Tryptophan is the most distinctive residue of this site, occurring once beside an acidic loop and again on a helix far along the chain. The target was a DUF7674 domain-containing protein from Alphaproteobacteria, and the binder was an 88-residue minibinder. All structures and all effects on binding came from computation rather than measurement.

Target sequence: MLARDDMFTPLLEADPTFLPRWREFLSEWSDEPDDLPLYVALGELAHHIIEMQRAGNTAALQKVFDVVERWHIEGDRYVSEAATIGLLEGIQNILVSGKSSEGVLGSDFEPYFGPETRRWWDKLYRFWDGDTSALQFDT

Starting binder sequence: QVESDRYFDVYMEDGKIKITPKGKNREEAREAIASAFEEVPDENLEILFELLFIILPENRWKRLREIVKYAKKKNLGPSDFFRLLFGE

A model of the two together, with the target as the first chain:
């Protein structure tokens, strides 16, 4: 089971280009290293993923979404929920705002999804379309 | 259940908190929440944080706690907090 404290390890191995943002995050929270607000870092990752798509970095995107699939399958409760509510929902929210995502569509990411990532990605759209029961996590 | 299951629309009306999803999509819900945030004075930001814990489903509380922690560290106003909360 992939724990909260190890959540970003496989991500940084899959895509070293996120490392500068990760180091800045760690530096900003150096006074609280045992209670990092990983949801803040997931917001940074969502923006980074949008930038990777705009740059056409498809090979790196596939590796990143392989990690996201692993978060859904192997993650503890925090990690698996954060993959959906932190990362996937974060991406969808940036796309809705339109300010930093010009030319990027939600469908652009679908080719990279594993089965669990696609399931939760679709559940998020259903939730926001009025089906609030769609976003329930297992115990 | 066409309109009742939308996530939520947060605003103050006659001293009461209204919590209902408005519209059929994320853009409409986002705009409704943003409008409610604009009506909250900066000095009432702690009240807004407590309100969000009451109205958000339990599965959102871990994220909300971490976003609020960051907002306090950065001394964010309501508009910047809203942008952070909804991925802007």
């Amino acid at each position: 089971m992939l724990a909260r404290d190890d959540m970003f390890t496989p991500l940084l191995e899959a895509d070293p280009t996120f490392l500068p943002r990760w180091r800045e995050f760690l530096s900003e929270w150096s006074d609280e290293p045992d209670d990092l607000p990983l949801y803040v870092a997931l917001g940074e990752l969502a923006h980074h993923i949008i930038e990777m798509q705009r740059a056409g970095n498809t090979a790196a995107l596939q590796k990143v979404f392989d990690v996201v699939e692993r978060w859904h399958i192997e993650g503890d409760r925090y990690v698996s929920e954060a993959a959906t509510i932190g990362l996937l929902e974060g991406i969808q929210n940036i796309l809705v705002s339109g300010k930093s995502s010009e030319g990027v569509l939600g469908s652009d990411f679908e080719p990279y999804f594993g089965p669990e990532t696609r399931r939760w990605w679709d559940k998020l759209y259903r939730f926001w379309d009025g089906d609030t029961s769609a976003l329930q996590f297992d115990t | 259940q066409v309109e009742s299951d939308r996530y939520f629309d947060v605003y103050m009306e006659d001293g009461k908190i209204k919590i209902t999803p408005k519209g059929k999509n994320r853009e409409e819900a986002r705009e409704a929440i943003a409008s409610a945030f604009e009506e909250v004075p900066d000095e009432n930001l702690e009240i807004l944080f407590e309100l969000l814990f009451i109205i958000l489903p339990e599965n959102r509380w871990k994220r909300l706690r971490e976003i609020v922690k960051y907002a306090k560290k950065k001394n964010l106003g309501p508009s910047d907090f809203f942008r952070l909360l909804f991925g802007e």

Each design was compared with the baseline, the best design up to that point, which was initially the starting binder. All edits were made to the binder.

R63W/K69L was a far poorer predicted binder, with no reliable placement on the target. In helix 3 of the baseline, Arg63 lay against target Tyr39, while Lys69 rested on target Trp29, formed salt bridges with Glu32 and Asp35, and hydrogen-bonded to the Asp35 backbone. Leucine cannot pair with that acidic loop, although the bulky tryptophan may also have contributed.

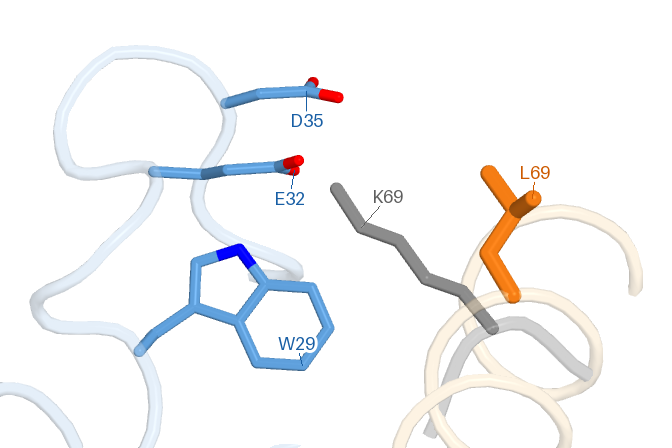
K69L beside target Trp29, Glu32 and Asp35, with the old side chain in gray, the new one in orange and target residues in blue. Each close-up shows one of several predicted models, with close polar atoms joined by dashes; the text follows the consensus of the predictions, so the two can differ.

K24G/R63K left predicted binding about the same and was not kept. Binder loop residue 24 only grazed the target in either form. Lys63 preserved the packing on target Tyr39 and added a hydrogen bond to the Ile85 backbone, while binder Phe86 met target Trp128. One long, basic side chain could apparently replace another here.

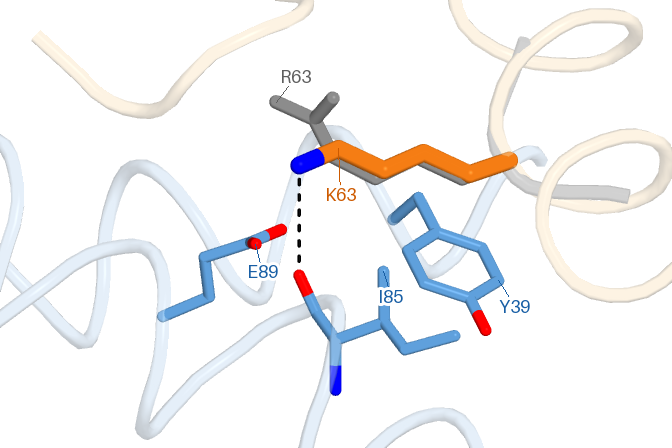
R63K with target Tyr39, Ile85 and Glu89.

N59F/E66Y gave a far poorer predicted binder whose position was uncertain. Binder Asn59 had hydrogen-bonded to the target's Leu135 backbone and touched Phe137. Binder Glu66 had formed a salt bridge with target Arg4, packed among Pro37, Tyr39 and Tyr78, and hydrogen-bonded to Tyr78 and the backbone of Leu38 and Tyr39. That backbone begins a helix, where a carboxylate is typically well suited and an aromatic ring would be a poor substitute.

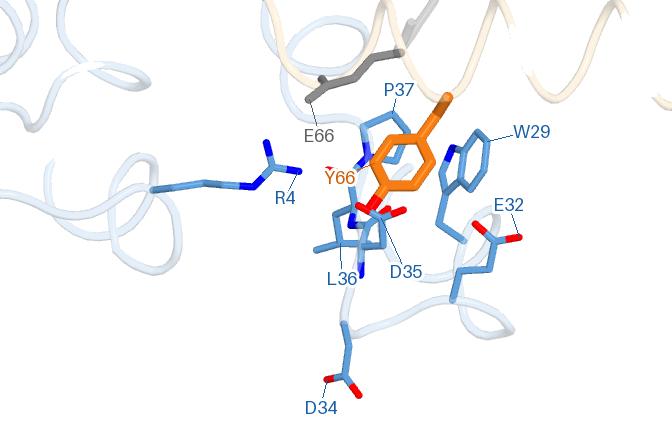
E66Y laid onto the baseline pose, near target Arg4, Asp35, Leu36 and Pro37.

R60L/Y70V was a far poorer predicted binder and could not be placed reliably. Leucine removed the charge that had paired binder Arg60 with target Glu89. Valine was probably too short to cover target Trp29 and Val40 as the ring of binder Tyr70 had done.

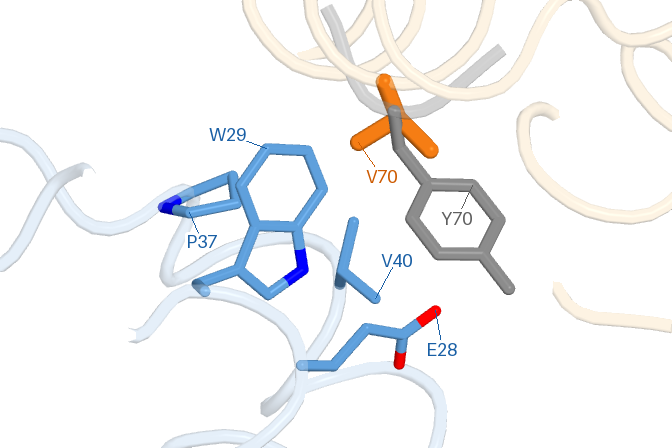
Y70V with target Glu28, Trp29, Pro37 and Val40.

With E66Y/Y70M, the predicted binder was far poorer and had no dependable pose. Methionine is hydrophobic but lacks the flat face that Tyr70 had offered target Trp29 and Val40. Losing the carboxylate beside target Arg4 might have sufficed, however, so methionine could not be judged separately.

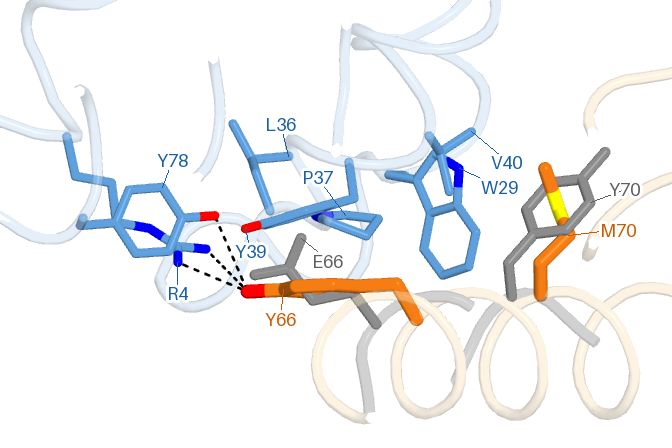
E66Y/Y70M among target Arg4, Trp29, Tyr39, Val40 and Tyr78.

N59S/K69V proved a far poorer predicted binder. Ser59 still touched target Phe137 and Val69 still touched Trp29, but the hydrogen bond to Leu135 and the bonds to Glu32 and Asp35 were gone. Binder Lys74 also lost its salt bridge with target Glu28. New contacts with target Phe127 and a hydrogen bond from binder Tyr70 to Glu28 evidently did not compensate.

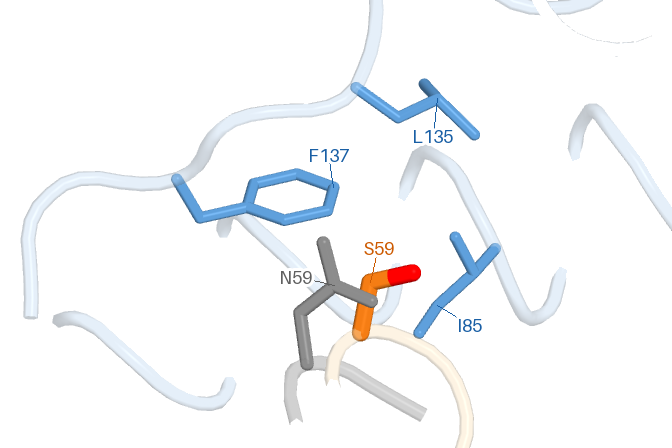
N59S with target Ile85, Leu135 and Phe137.

K69H/K73N yielded a poorer predicted binder. Both new side chains packed on target Trp29, and His69 hydrogen-bonded to Glu32. However, the salt bridges with target Asp31, Glu32 and Asp35 disappeared, as did the backbone hydrogen bonds to Glu28 and Asp35 and the pairing of binder Lys74 with Glu28. This acidic patch appeared to prefer positive charge to polarity alone.

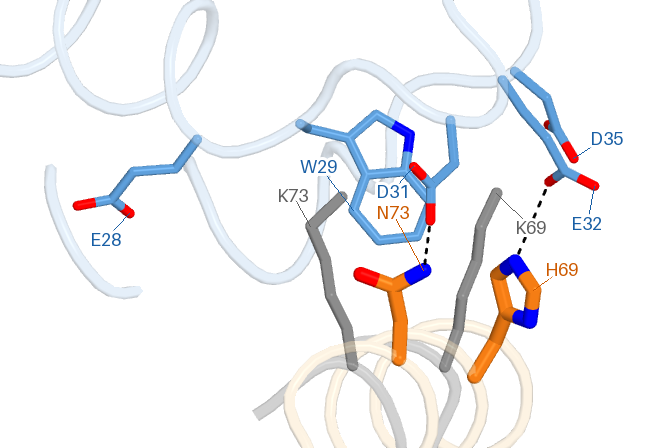
K69H/K73N facing target Glu28, Trp29, Asp31, Glu32 and Asp35.

N59A/Y70R was a far poorer predicted binder, without a well-defined pose. Alanine has no side-chain donor for the target's Leu135 backbone, and arginine put a flexible, charged group where a ring had covered target Trp29 and Val40. Either change could have been responsible.

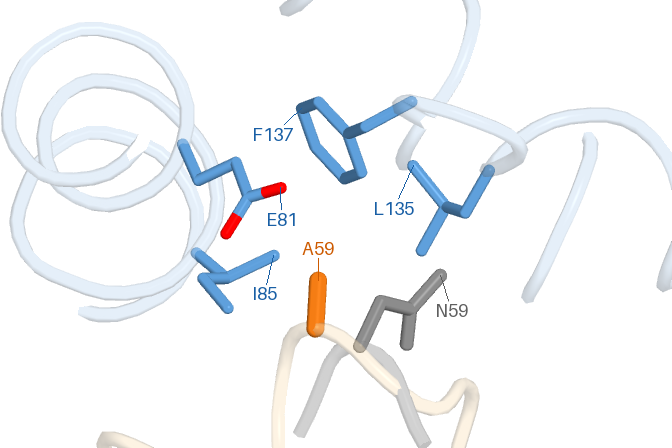
N59A with target Glu81, Ile85, Leu135 and Phe137.

Y7W/E66Y also made a far poorer predicted binder of uncertain placement. Binder Tyr7, in a loop, had packed on target Phe127 and Trp128, and tryptophan kept its aromatic character. E66Y had now given the same outcome with three different partners, which pointed to the loss of Glu66 as the likelier cause.

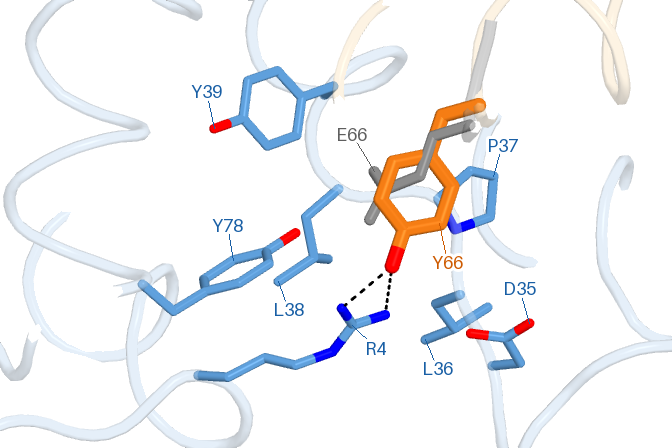
E66Y with target Arg4, Pro37, Leu38, Tyr39 and Tyr78.

For R26G/Y70K, the result was a far poorer predicted binder that found no reliable position. Arg26, in binder helix 1, had hydrogen-bonded to target Gln92 and Asn93 and lain against Gln92, Val96 and Trp128. Glycine offers none of this and tends to destabilize helices, while Y70K removed the ring beside target Trp29.

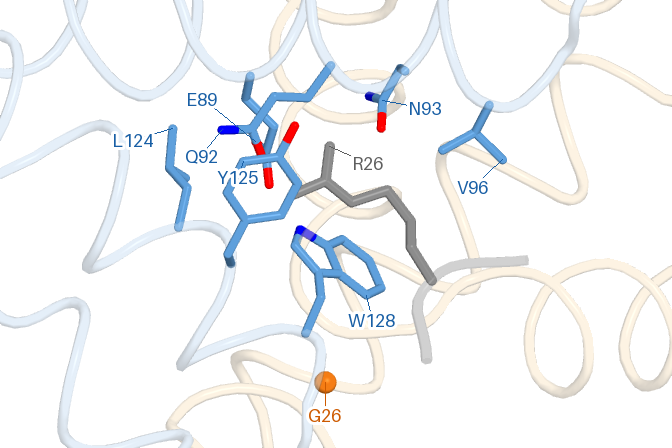
R26G laid onto the baseline pose, with target Gln92, Asn93, Val96 and Trp128.

R26M/E88L was a far poorer predicted binder and lacked a trustworthy pose. Methionine can mimic the hydrocarbon stem of arginine, but not the head group suited to bonding with target Gln92 and Asn93. Binder Glu88, the terminal residue, had only packed on target Ser97, so the arginine seemed the greater loss.

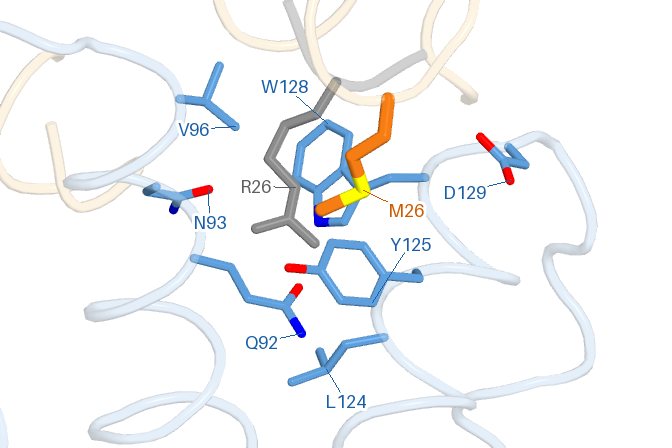
R26M with target Gln92, Asn93, Val96 and Trp128.

R60N/R63A produced a far poorer predicted binder, again with an unresolved position. Two long, basic side chains became short and neutral, presumably giving up both the salt bridge with target Glu89 and the packing on Tyr39.

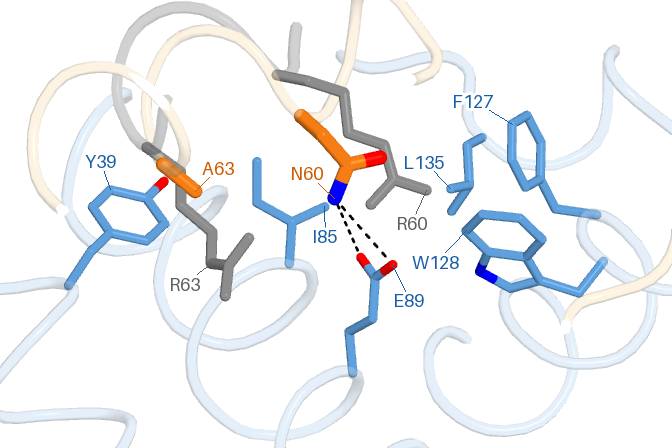
R60N/R63A with target Tyr39, Ile85 and Glu89.

R60Y/K62Q was a poorer predicted binder. Tyr60 packed on target Ile85, Glu89 and Leu135 and hydrogen-bonded to Glu89 and Trp128, while binder Arg63 took over the salt bridge with Glu89. Gln62 lay against target Tyr39 and Tyr78 but lost the lysine's salt bridge with Glu81. The added packing apparently did not make up for removing positive charge from an acidic surface.

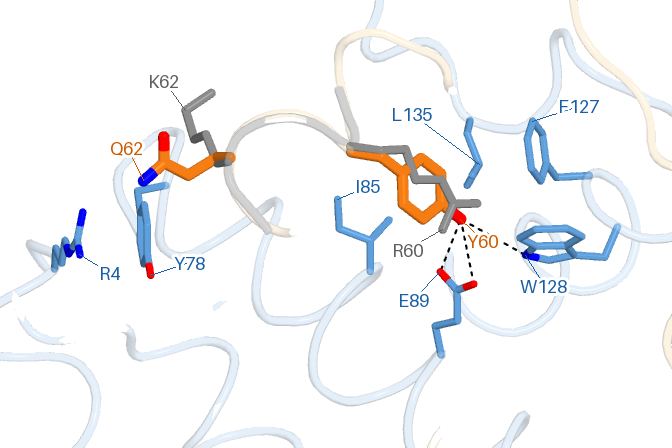
R60Y/K62Q with target Tyr78, Ile85, Glu89, Trp128 and Leu135.

R6N/E66G resulted in a far poorer predicted binder that could not be positioned with confidence. Binder Arg6 had merely brushed target Thr132. Glycine at position 66 cannot crowd the site, which suggested that the carboxylate's bonds to target Arg4, Tyr78 and the nearby backbone mattered in themselves.

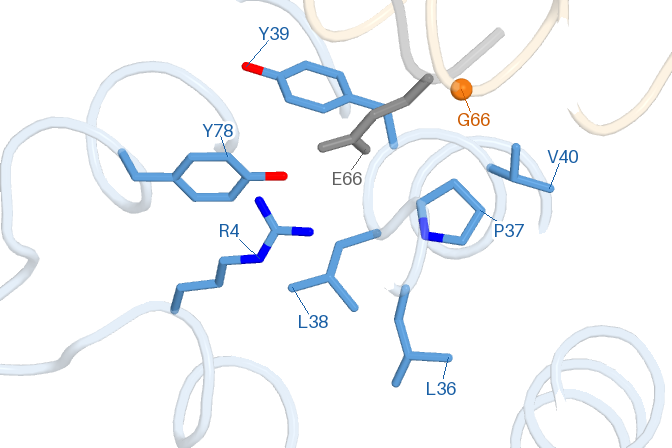
E66G with target Arg4, Pro37, Leu38, Tyr39 and Tyr78.

A29K/G87N was a better predicted binder and became the baseline. Both original residues had made only marginal contact. Binder Lys29, in helix 1, now packed on target Trp128 and hydrogen-bonded to its backbone. Asn87, in the binder's tail, packed on target Gly90 and Asn93 and hydrogen-bonded to Asn93 and, through its own backbone, to His47. Both edits plausibly helped by filling unused space, even though binder Arg30 now lay near the like charge of target Lys99.

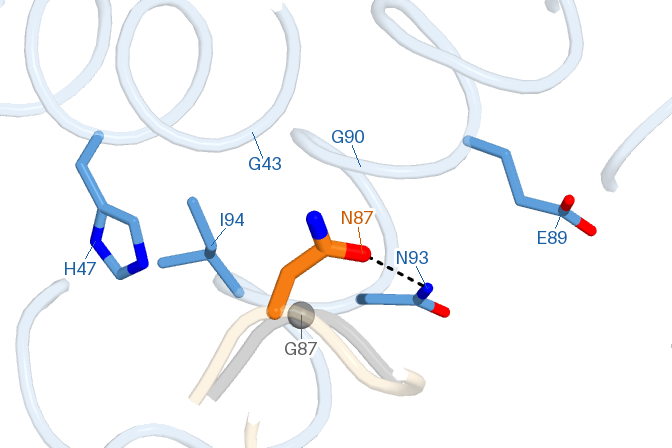
G87N with target His47, Gly90, Asn93 and Ile94.

Against this baseline, E66R/I67V was a far poorer predicted binder with no credible pose. Binder Ile67 had scarcely reached target Val40, and valine was a mild change. Arginine at position 66 reversed the charge facing target Arg4, probably replacing attraction with repulsion.

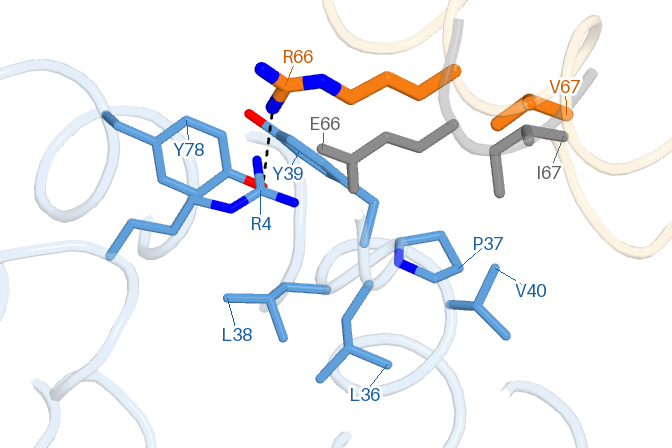
E66R/I67V with target Arg4, Leu38, Tyr39, Val40 and Tyr78.

R63K/I67T gave a better predicted binder and was carried forward alongside A29K/G87N. Lys63 packed on target Tyr39 and Ile85 just as arginine had in the baseline, and Thr67 made no lasting contact. Elsewhere, binder Ile33 met target Trp128, binder Lys62 met Tyr39, and binder Arg65 approached the like charge of target Arg4. The edited residues' own contacts did not explain the gain, which may have reflected a small shift in fit.

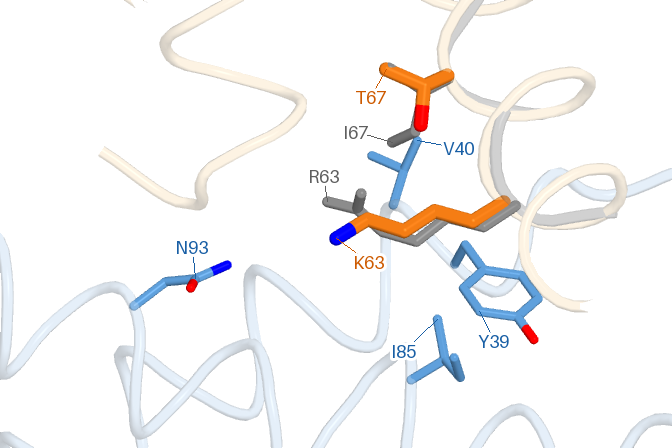
R63K/I67T with target Tyr39, Val40, Ile85 and Asn93.

R60H/E66D was a poorer predicted binder. Asp66 kept the packing on target Pro37 and Tyr39 and the backbone hydrogen bonds to Leu38 and Tyr39, but lost Arg4 and Tyr78, probably because it is shorter. His60 packed on target Ile85, Glu89 and Phe127 and hydrogen-bonded to Glu89, whose salt bridge passed to binder Lys63. Binder Arg26 and Ile33 lost their packing on target Val96 and Trp128, respectively.

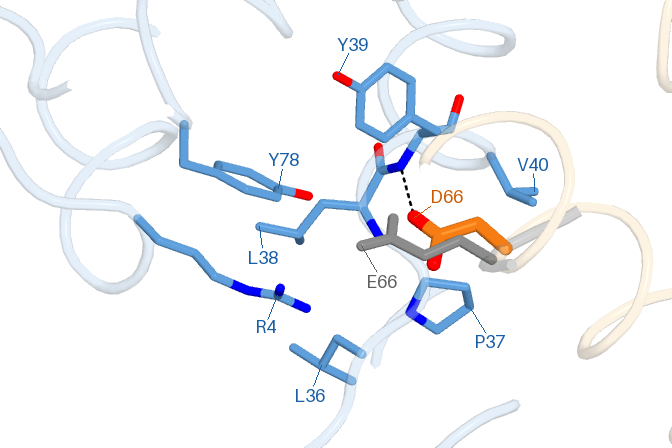
E66D with target Arg4, Pro37, Leu38, Tyr39 and Tyr78.

E66L/K74Y was a far poorer predicted binder, and its placement was unreliable. Leucine approaches glutamate in size but cannot accept hydrogen bonds or pair with target Arg4. Tyrosine also removed the charge that had linked binder Lys74 to target Glu28.

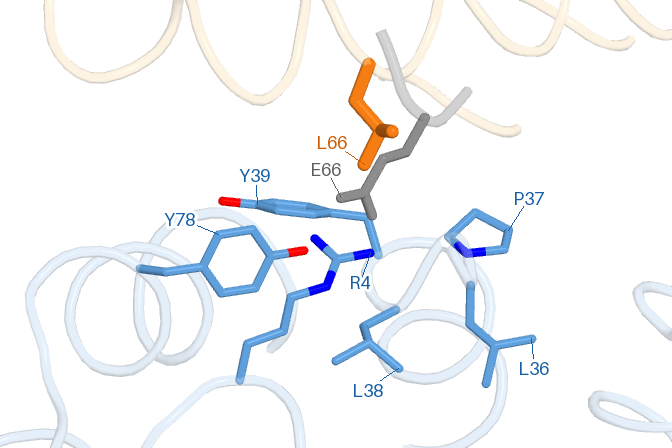
E66L with target Arg4, Pro37, Leu38, Tyr39 and Tyr78.

The best design overall was A29K/R63K/I67T/G87N, a far better predicted binder than the starting sequence, with a confidently modelled interface.

Final binder sequence: QVESDRYFDVYMEDGKIKITPKGKNREEKREAIASAFEEVPDENLEILFELLFIILPENRWKKLRETVKYAKKKNLGPSDFFRLLFNE

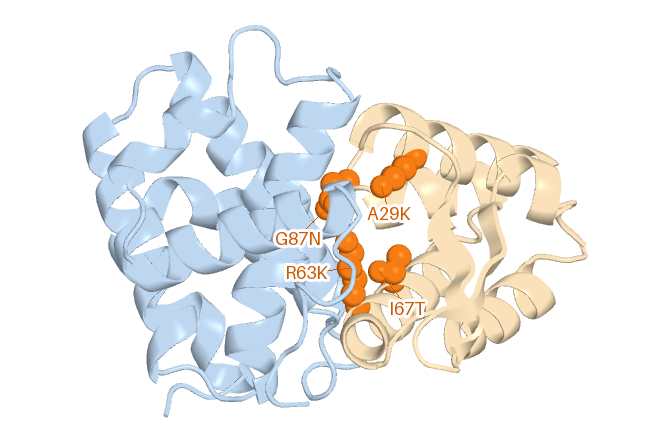
The final complex, with the target in pale blue, the binder in pale orange and the side chains that differ from the start as orange spheres.

Because edits came in pairs, preferences at single positions remained inferences. The predictions most clearly favored glutamate at binder position 66, able to reach target Arg4, Tyr78 and the backbone of Leu38 and Tyr39. Aspartate kept part of this network, whereas aromatic, aliphatic, basic or absent side chains accompanied loss of a reliable pose. Along the rest of helix 3, they favored Asn59 for the target's Leu135 backbone, Arg60 for Glu89, Lys62 for Glu81, a long basic residue at 63 against Tyr39, the Tyr70 ring on Trp29 and Val40, and lysines at 69, 73 and 74 for the acidic residues around Trp29.

Outside that helix, the predictions favored binder Arg26 against target Gln92, Asn93, Val96 and Trp128, together with binder Lys29 on target Trp128 and binder Asn87 beside target His47 and Asn93. They argued against shortening the main contact residues or trading their charges for hydrophobic bulk, and favored keeping the charged core while adding polar contacts at its margins.